# A nanobody on the helical face of a phage-related integrase

The target, a phage-related integrase from Pseudomonadota (possibly one domain of it): MNPLLTAPTEFGALLQRFFAERLIQQQNVSPRTVAAYRDTFKLLLNYVGRATGKPPAMLALCDVDAALVLNFLTHLETERHNTIRTRNARLAAVRAFAHYVASQAPPALHLAQQILAIL

The starting binder, a 118-residue nanobody: QVQLVESGGGLVQAGGSLRLSCAASRSSSYILSMGWYRQAPGKQRELVADILDNFLPYYADSVKGRFTIARDNAKNTAYLQMNSLKPEDTAVYYCNAYLWGNDDNQLWGQGTQVTVSS

Predicted structure:
Amino acid sequence: MNPLLTAPTEFGALLQRFFAERLIQQQNVSPRTVAAYRDTFKLLLNYVGRATGKPPAMLALCDVDAALVLNFLTHLETERHNTIRTRNARLAAVRAFAHYVASQAPPALHLAQQILAIL
Amino acid sequence: QVQLVESGGGLVQAGGSLRLSCAASRSSSYILSMGWYRQAPGKQRELVADILDNFLPYYADSVKGRFTIARDNAKNTAYLQMNSLKPEDTAVYYCNAYLWGNDDNQLWGQGTQVTVSS
């Protein structure tokens, strides 16, 4: 297994760079969109913590795969009563991060592509 | 049960400073993020600033450069330093905490009035 995929600090590091570098500095995404994406990742990190027992500081890239993202989306609809529109907006945030991961962490390309295939 | 204790509000003249604090109870679970929303009369509650864990701050455009959020995870306490205050910053400020691993994962403080006179 490639160490980048299993390193316990890599998910948090890439997430921080995604917000600071990609969304804000490079794309100048609106403040409303940044806020919505931050809300999505708060929900995702909470869900991942329940599923894996790992807080954000201990997450590896491989801990958040397509199966977990699909289960997260189901959780949003069934337990948090998100509409399909809200669920799809949450998926858009996750897809944006997956694109960033693919561009910045080549060993994680396959992992990112599986997440990007979610509809 | 986690409870949020807010302090630090008050009345200040324009250009002044205030520091808000929000402490979560010692028996609390891991807190994923802490921050502040504000609500002025007749307006919707809006996010002012928050910090994810202790490394990813966010600020609304209206306060960026003037407000600074920080968090002391050992004390489960967040601080909002508010500089160069303007009358439009007048609002009730609500501490918000996002709990890790809990299905009911948001907590709200009771609110702290901040009033900025011209």
């Amino acid at each position: 297994m490639n160490p980048l995929l299993t390193a316990p600090t890599e998910f948090g590091a890439l997430l921080q760079r995604f917000f600071a570098e990609r969304l804000i500095q490079q794309q100048n995404v609106s403040p409303r969109t940044v806020a919505a994406y931050r809300d999505t990742f708060k929900l995702l990190l909470n869900y991942v913590g329940r599923a894996t027992g790992k807080p954000p500081a201990m997450l590896a890239l491989c801990d958040v795969d397509a199966a977990l993202v699909l289960n997260f989306l189901t959780h949003l609809e069934t337990e948090r009563h998100n509409t399909i529109r809200t669920r799809n907006a949450r998926l858009a945030a996750v897809r944006a991060f997956a694109h960033y991961v693919a561009s910045q962490a080549p060993p994680a390309l396959h992992l990112a592509q599986q997440i990007l295939a979610i509809l | 049960q986690v409870q949020l204790v807010e302090s630090g509000g008050g009345l200040v003249q324009a250009g002044g400073s205030l520091r808000l604090s929000c402490a979560a109870s010692r028996s609390s679970s891991y807190i994923l993020s802490m921050g502040w929303y504000r609500q002025a009369p007749g307006k919707q509650r809006e996010l002012v600033a928050d910090i994810l864990d202790n490394f990813l701050p966010y600020y609304a455009d209206s306060v960026k450069g003037r407000f600074t959020i920080a968090r002391d995870n050992a004390k489960n306490t967040a601080y909002l330093q508010m500089n160069s205050l303007k009358p439009e910053d007048t609002a009730v400020y609500y501490c918000n905490a996002y709990l890790w691993g809990n299905d009911d994962n948001q907590l709200w403080g009771q609110g702290t009035q901040v009033t900025v006179s011209s």

## The site

The nanobody, numbered sequentially along its chain, meets a largely helical surface. In CDR2, its D50 forms salt bridges with target R38 and K42, flanked by L52, L56 and Y58. From CDR1, L32 rests on target K42 and P56. In CDR3, W100 lies where a target helix runs into the loop bearing K54 and P55.

All structures and outcomes here are computational predictions, and real binding may differ. Each mutant carries substitutions in the binder and is compared with the reference, the best design up to that point.

## Large side chains and a salt bridge

L56M+W100L is expected to reduce affinity. In the reference, L56 contacts target Q16 and F19, while W100 covers target N46, G49, K54 and P55. The mutant has no reliable pose. Leucine may be too small to replace the broad indole ring, though the more flexible methionine could also contribute.

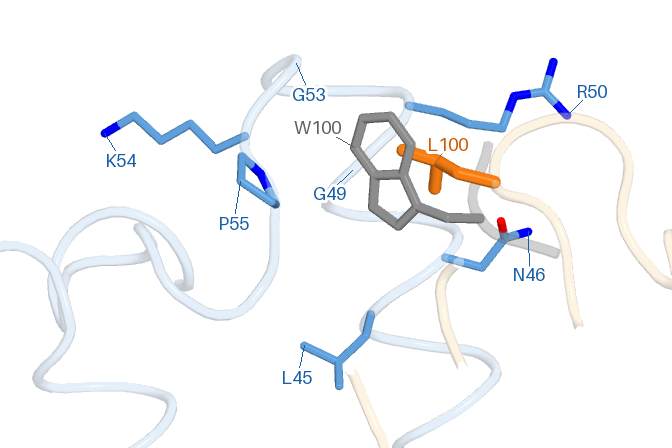
W100L near target N46, G49, K54 and P55, with the old side chain gray, the new one orange and target residues blue. In every panel, a dashed line is a polar contact in that particular model; some don't hold up in repeat predictions, and the text doesn't count them.

With D50I+I51V, the modelled interaction gets weaker and the binding geometry becomes uncertain. I51 only grazes target R38, whereas D50 pairs with both R38 and K42. Isoleucine cannot balance those positive charges, making the loss of aspartate the likelier cause.

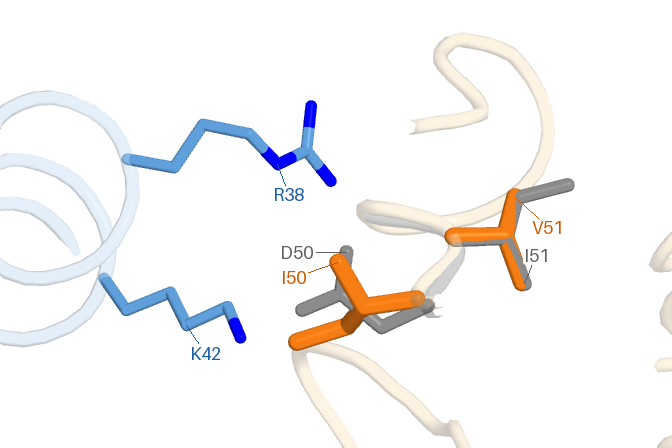
D50I+I51V, overlaid on the reference pose, beside target R38 and K42.

The predicted effect of F55H+W100S is negative, again without a dependable pose. F55 only brushes target G12 and Q16, but W100 makes extensive contact that a small, polar serine is unlikely to reproduce. The two effects cannot be separated.

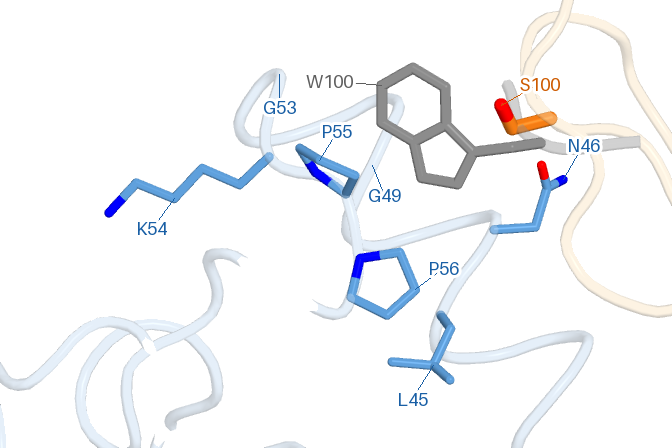
W100S, overlaid on the reference pose, near target N46, G49, K54 and P55.

F55S+Y58L is inferior by the score. It removes two aromatic rings, one at the edge of the contact and the other, Y58, lying against target V34 and R38. Lost packing surface is a plausible cause, but the mutant's placement is too uncertain to tell.

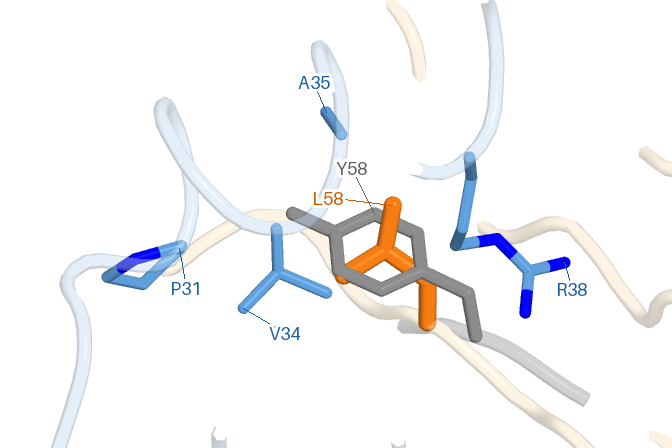
Y58L beside target P31, V34, A35 and R38.

## CDR3 along the helix bearing target N46

W100Y+N102A is expected to enhance affinity greatly. The pose shifts, and Y100 packs against target L45, G49, P55, P56 and L59 while hydrogen bonding to the backbone of K54. Tyrosine seems to suit this corner by combining a flat, nonpolar ring with a polar tip.

Where N102 hardly reached target N46, the backbone of A102 now hydrogen bonds to it. So does that of L99, while G101 loses its bond. The gain belongs to the pair of substitutions, and this mutant becomes the reference.

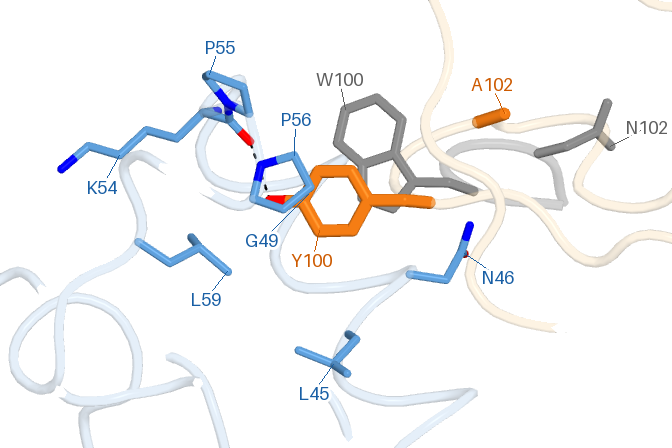
W100Y+N102A among target L45, N46, G49, K54, P55, P56 and L59.

L99Q+Y100R weakens the modelled interaction. R100 lies along target N46, G49 and R50, giving up the tyrosine's contacts with the prolines and its bond to K54. In the shifted pose, the backbones at binder positions 99 and 102 both lose hold of target N46. Placing arginine near another arginine may add a penalty.

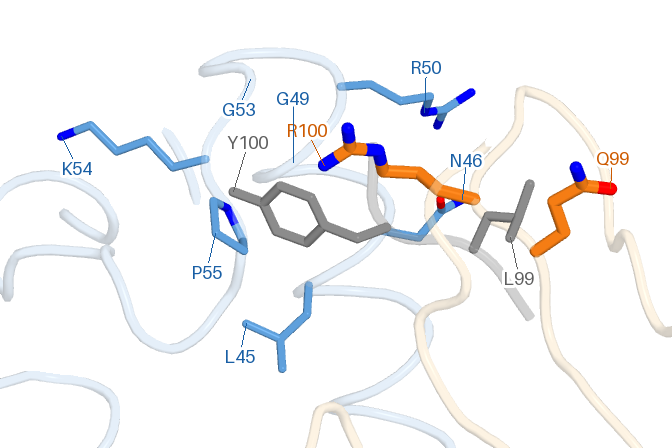
L99Q+Y100R near target N46, G49, R50, K54 and P55.

For Y98K+G101N, the predicted effect is strongly negative. Y98 rests on target K42 and N46, but K98 finds no steady partner, perhaps because it brings a positive charge toward K42. N101 makes hydrogen bonds to target N46 and the R50 backbone, where glycine had only slight contact. Yet the pose moves and L99 loses its bond to N46, so new hydrogen bonds need not mean a net gain.

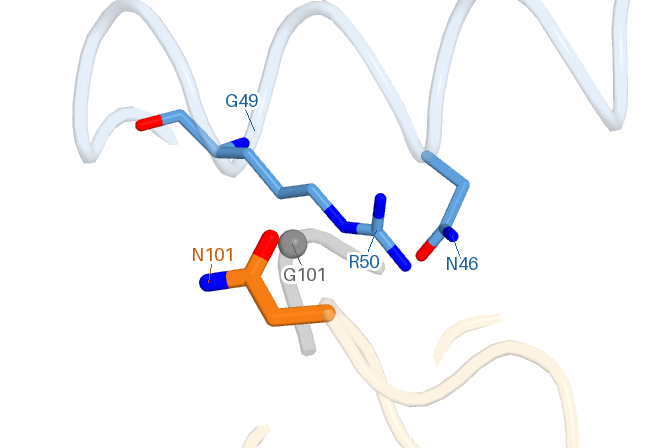
G101N beside target N46, G49 and R50.

F55G+Y98F is far inferior by the score and yields no trustworthy pose. In this reference, F55 packs against target Q16, and glycine both removes that ring and loosens the backbone. Y98F deletes only a hydroxyl near target K42 and N46, so the CDR2 substitution is the stronger suspect.

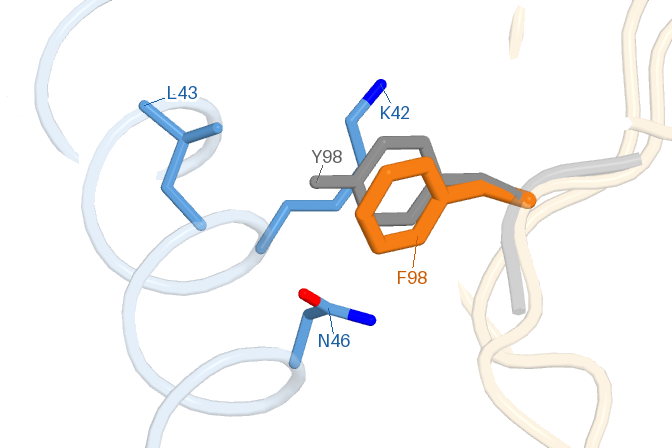
Y98F, overlaid on the reference pose, beside target K42, L43 and N46.

Y98D+A102L is expected to lower affinity. D98 forms a salt bridge with target K42 but gives up the ring's contact with N46. L102 loses the backbone bond that alanine made to N46, as does L99, although G101 gains one. The added charge pair apparently cannot offset the altered packing and bonding of the loop.

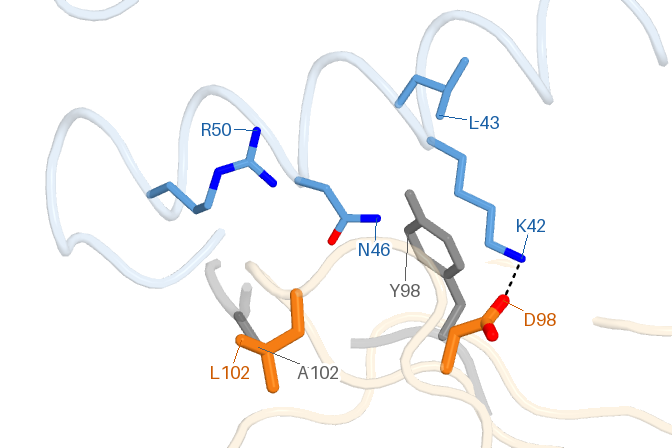
Y98D+A102L near target K42, L43, N46 and R50.

## Around target R38 and K42

The modelled interaction weakens with D50E+L52D. The longer E50 keeps both salt bridges, but D52 scarcely reaches target R38 and K42, whereas leucine packed against R38. Nearby, binder L56 loses contact with target F19 and R38. Extra negative charge seems a poor replacement for nonpolar packing, even beside two basic residues.

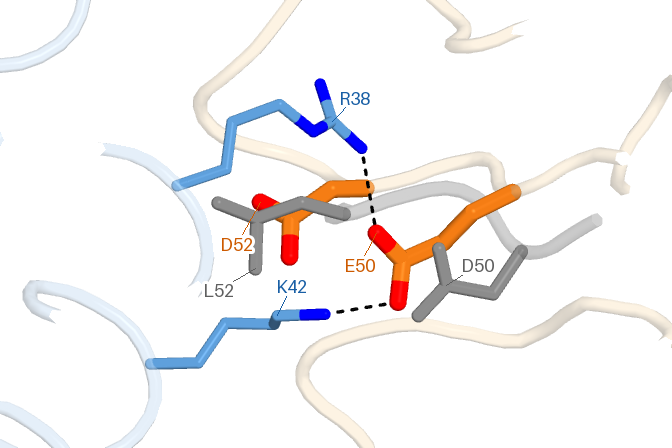
D50E+L52D beside target R38 and K42.

L52F+Y98F is expected to enhance affinity. F52 extends beyond the leucine's contact with target R38 to reach L5, L15 and K42. Arginine and lysine have long hydrocarbon stems, which together with the target leucines can cradle a ring. F98 stays against target K42, binder D53 gains hydrogen bonds to the target backbone at L5 and T6, and G101 makes a backbone-to-backbone bond with target N46.

The new packing points to F52 as the main contributor, though it is not tested alone. Both substitutions are carried into the new reference.

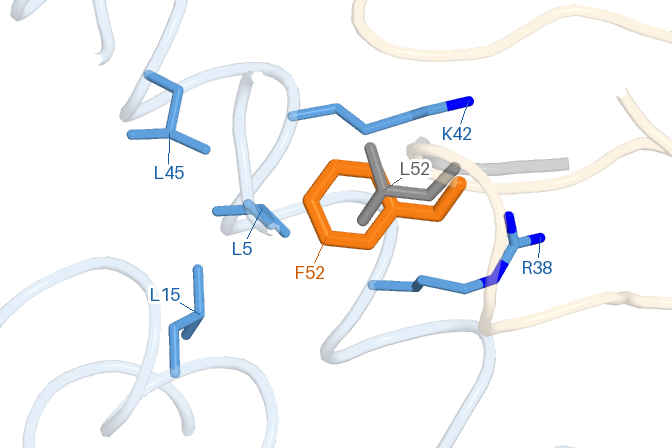
L52F among target L5, L15, R38, K42 and L45.

L32D+D103Q has a large negative predicted effect, leaving the pose unresolved. D103 makes only marginal contact with target R50, while L32 nestles against target L4, K42 and L45. Putting a carboxylate between those leucines would strip it of water at a cost that the nearby lysine may not repay.

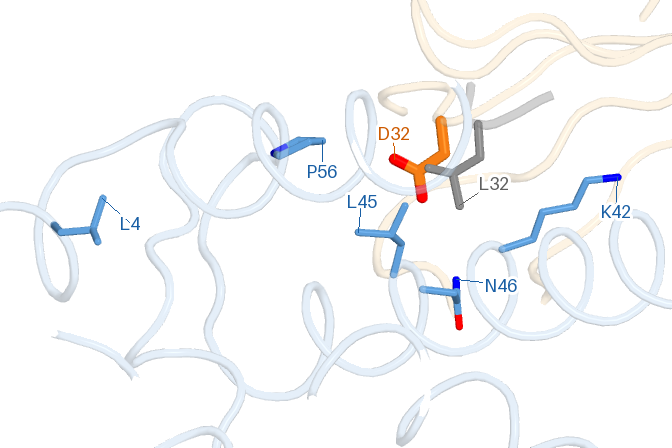
L32D near target L4, K42, L45, N46 and P56.

With F52D+G101S, the modelled interaction gets much weaker and no convincing pose remains. Aspartate cannot fill the ring's space among target L5, L15, R38 and K42, consistent with the earlier D52 mutant. Serine may also disturb the turn that lets G101 bond to target N46.

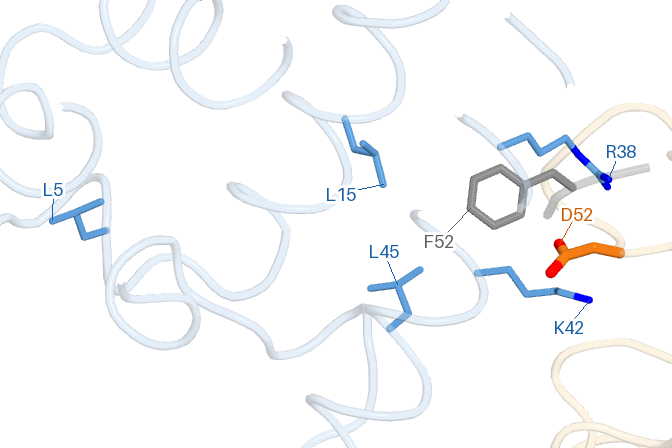
F52D among target L5, L15, R38, K42 and L45.

## The target's N-terminus, proline loop and neighboring helices

Y30N+D53L is superior by the score. N30 largely gives up the tyrosine's contact with target P55 and P56. L53 trades the aspartate's hydrogen bonds to the target backbone at L5 and T6 for packing on L4 and L15. Binder F52 now reaches target F19 and F41, and F55 also meets F19. A more continuous hydrophobic patch probably outweighs the lost contacts, and this mutant takes over as the reference.

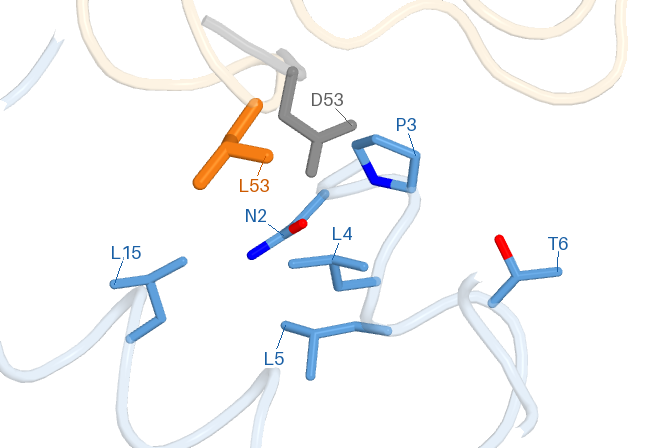
D53L near target L4, L5, T6 and L15.

Y100L+G101S is expected to reduce affinity sharply. L100 contacts target L4, L45 and P56 but loses G49, P55 and the bond to K54. S101 bonds to the K54 backbone instead, replacing glycine's bond with N46. Contacts also disappear in CDR2, including that of F52 with target F41, which suggests that the fit of one loop influences the other.

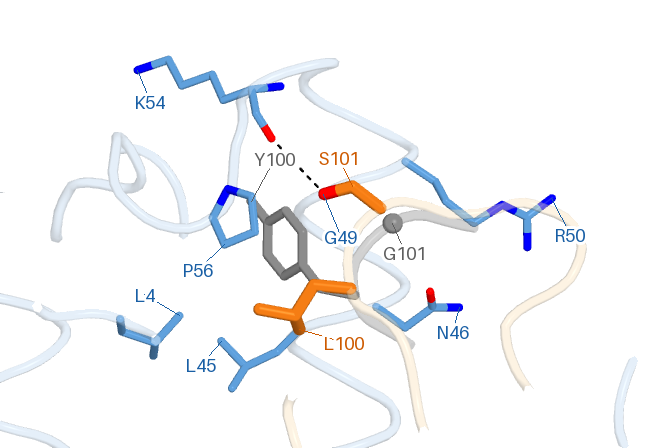
Y100L+G101S near target L4, L45, N46, G49, K54 and P56.

D50Q+D103K is far inferior by the score. The nanobody adopts a different pose, in which Q50 hydrogen bonds to target Q16 and the salt bridges to R38 and K42 are gone. K103 has no steady contact, where aspartate brushed target R50. The charge at position 50 probably helps orient the binder, although the reversal at 103 may share responsibility.

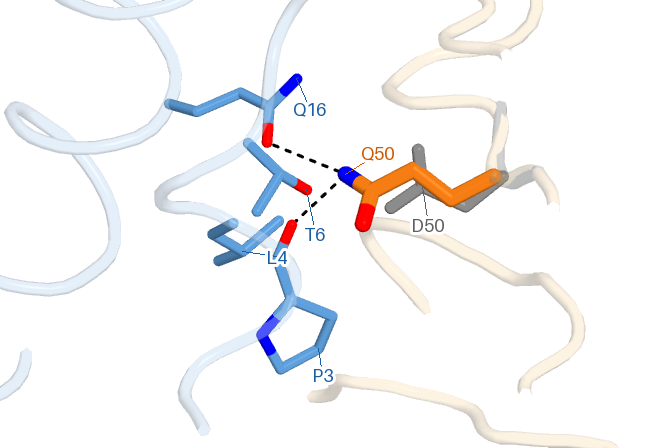
D50Q, with the old binder overlaid on the new pose, near target P3, L4, T6 and Q16.

N30Y+S33A leaves predicted affinity essentially unchanged, and the reference stands. The restored Y30 packs against target P3, P55 and P56, and A33 sits more closely on target K42 than serine did. These added contacts do not explain the neutral result. It does suggest that D53L drove the earlier gain, although S33A prevents a clean comparison.

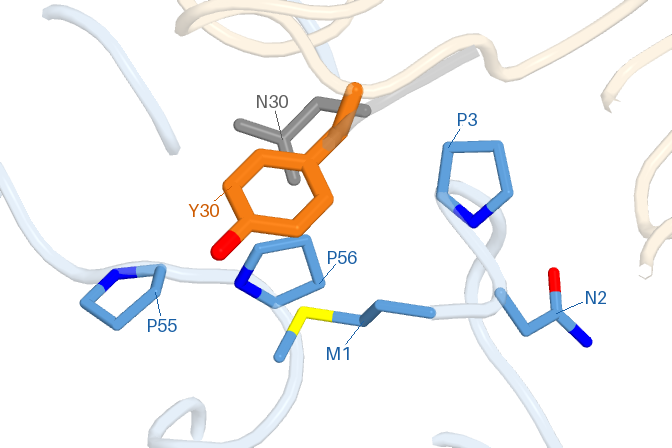
N30Y beside target M1, N2, P3, P55 and P56.

## What the target wants

The best design combines Y30N+L52F+D53L+Y98F+W100Y+N102A. It is far superior to the start by the score, and its interface is predicted with confidence.

Its sequence: QVQLVESGGGLVQAGGSLRLSCAASRSSSNILSMGWYRQAPGKQRELVADIFLNFLPYYADSVKGRFTIARDNAKNTAYLQMNSLKPEDTAVYYCNAFLYGADDNQLWGQGTQVTVSS

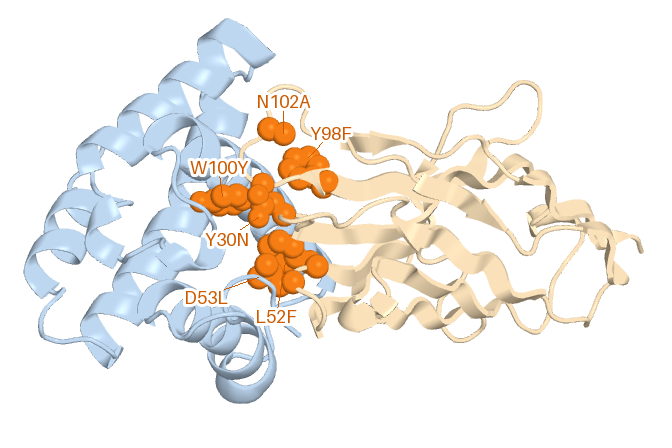
The final complex, with the target pale blue, the binder pale orange and side chains that differ from the start as orange spheres.

The predictions favor one acidic anchor surrounded by nonpolar packing. Binder D50 pairs with target R38 and K42. Beside it, an aromatic F52, leucines at 53 and 56, and F55 cover the patch formed by target L4, L15, F19 and F41. Binder L32 adds an aliphatic contact with target K42 and L45, and Y58 rests on target A35.

In CDR3, they favor a ring at 98 against target K42, and a tyrosine at 100 that packs on target L45, G49, P55 and P56 while bonding to the K54 backbone. Small residues at 101 and 102 appear to help the loop's backbone, together with that of L99, hydrogen bond to target N46. Position 30 seems tolerant.

Because every mutant carries a pair of substitutions, these preferences remain inferences. The predictions argue against neutralizing position 50, placing charges at 32, 52 or 98, replacing the ring at 55 with a small or polar residue, using a nonaromatic side chain at 100, and enlarging G101.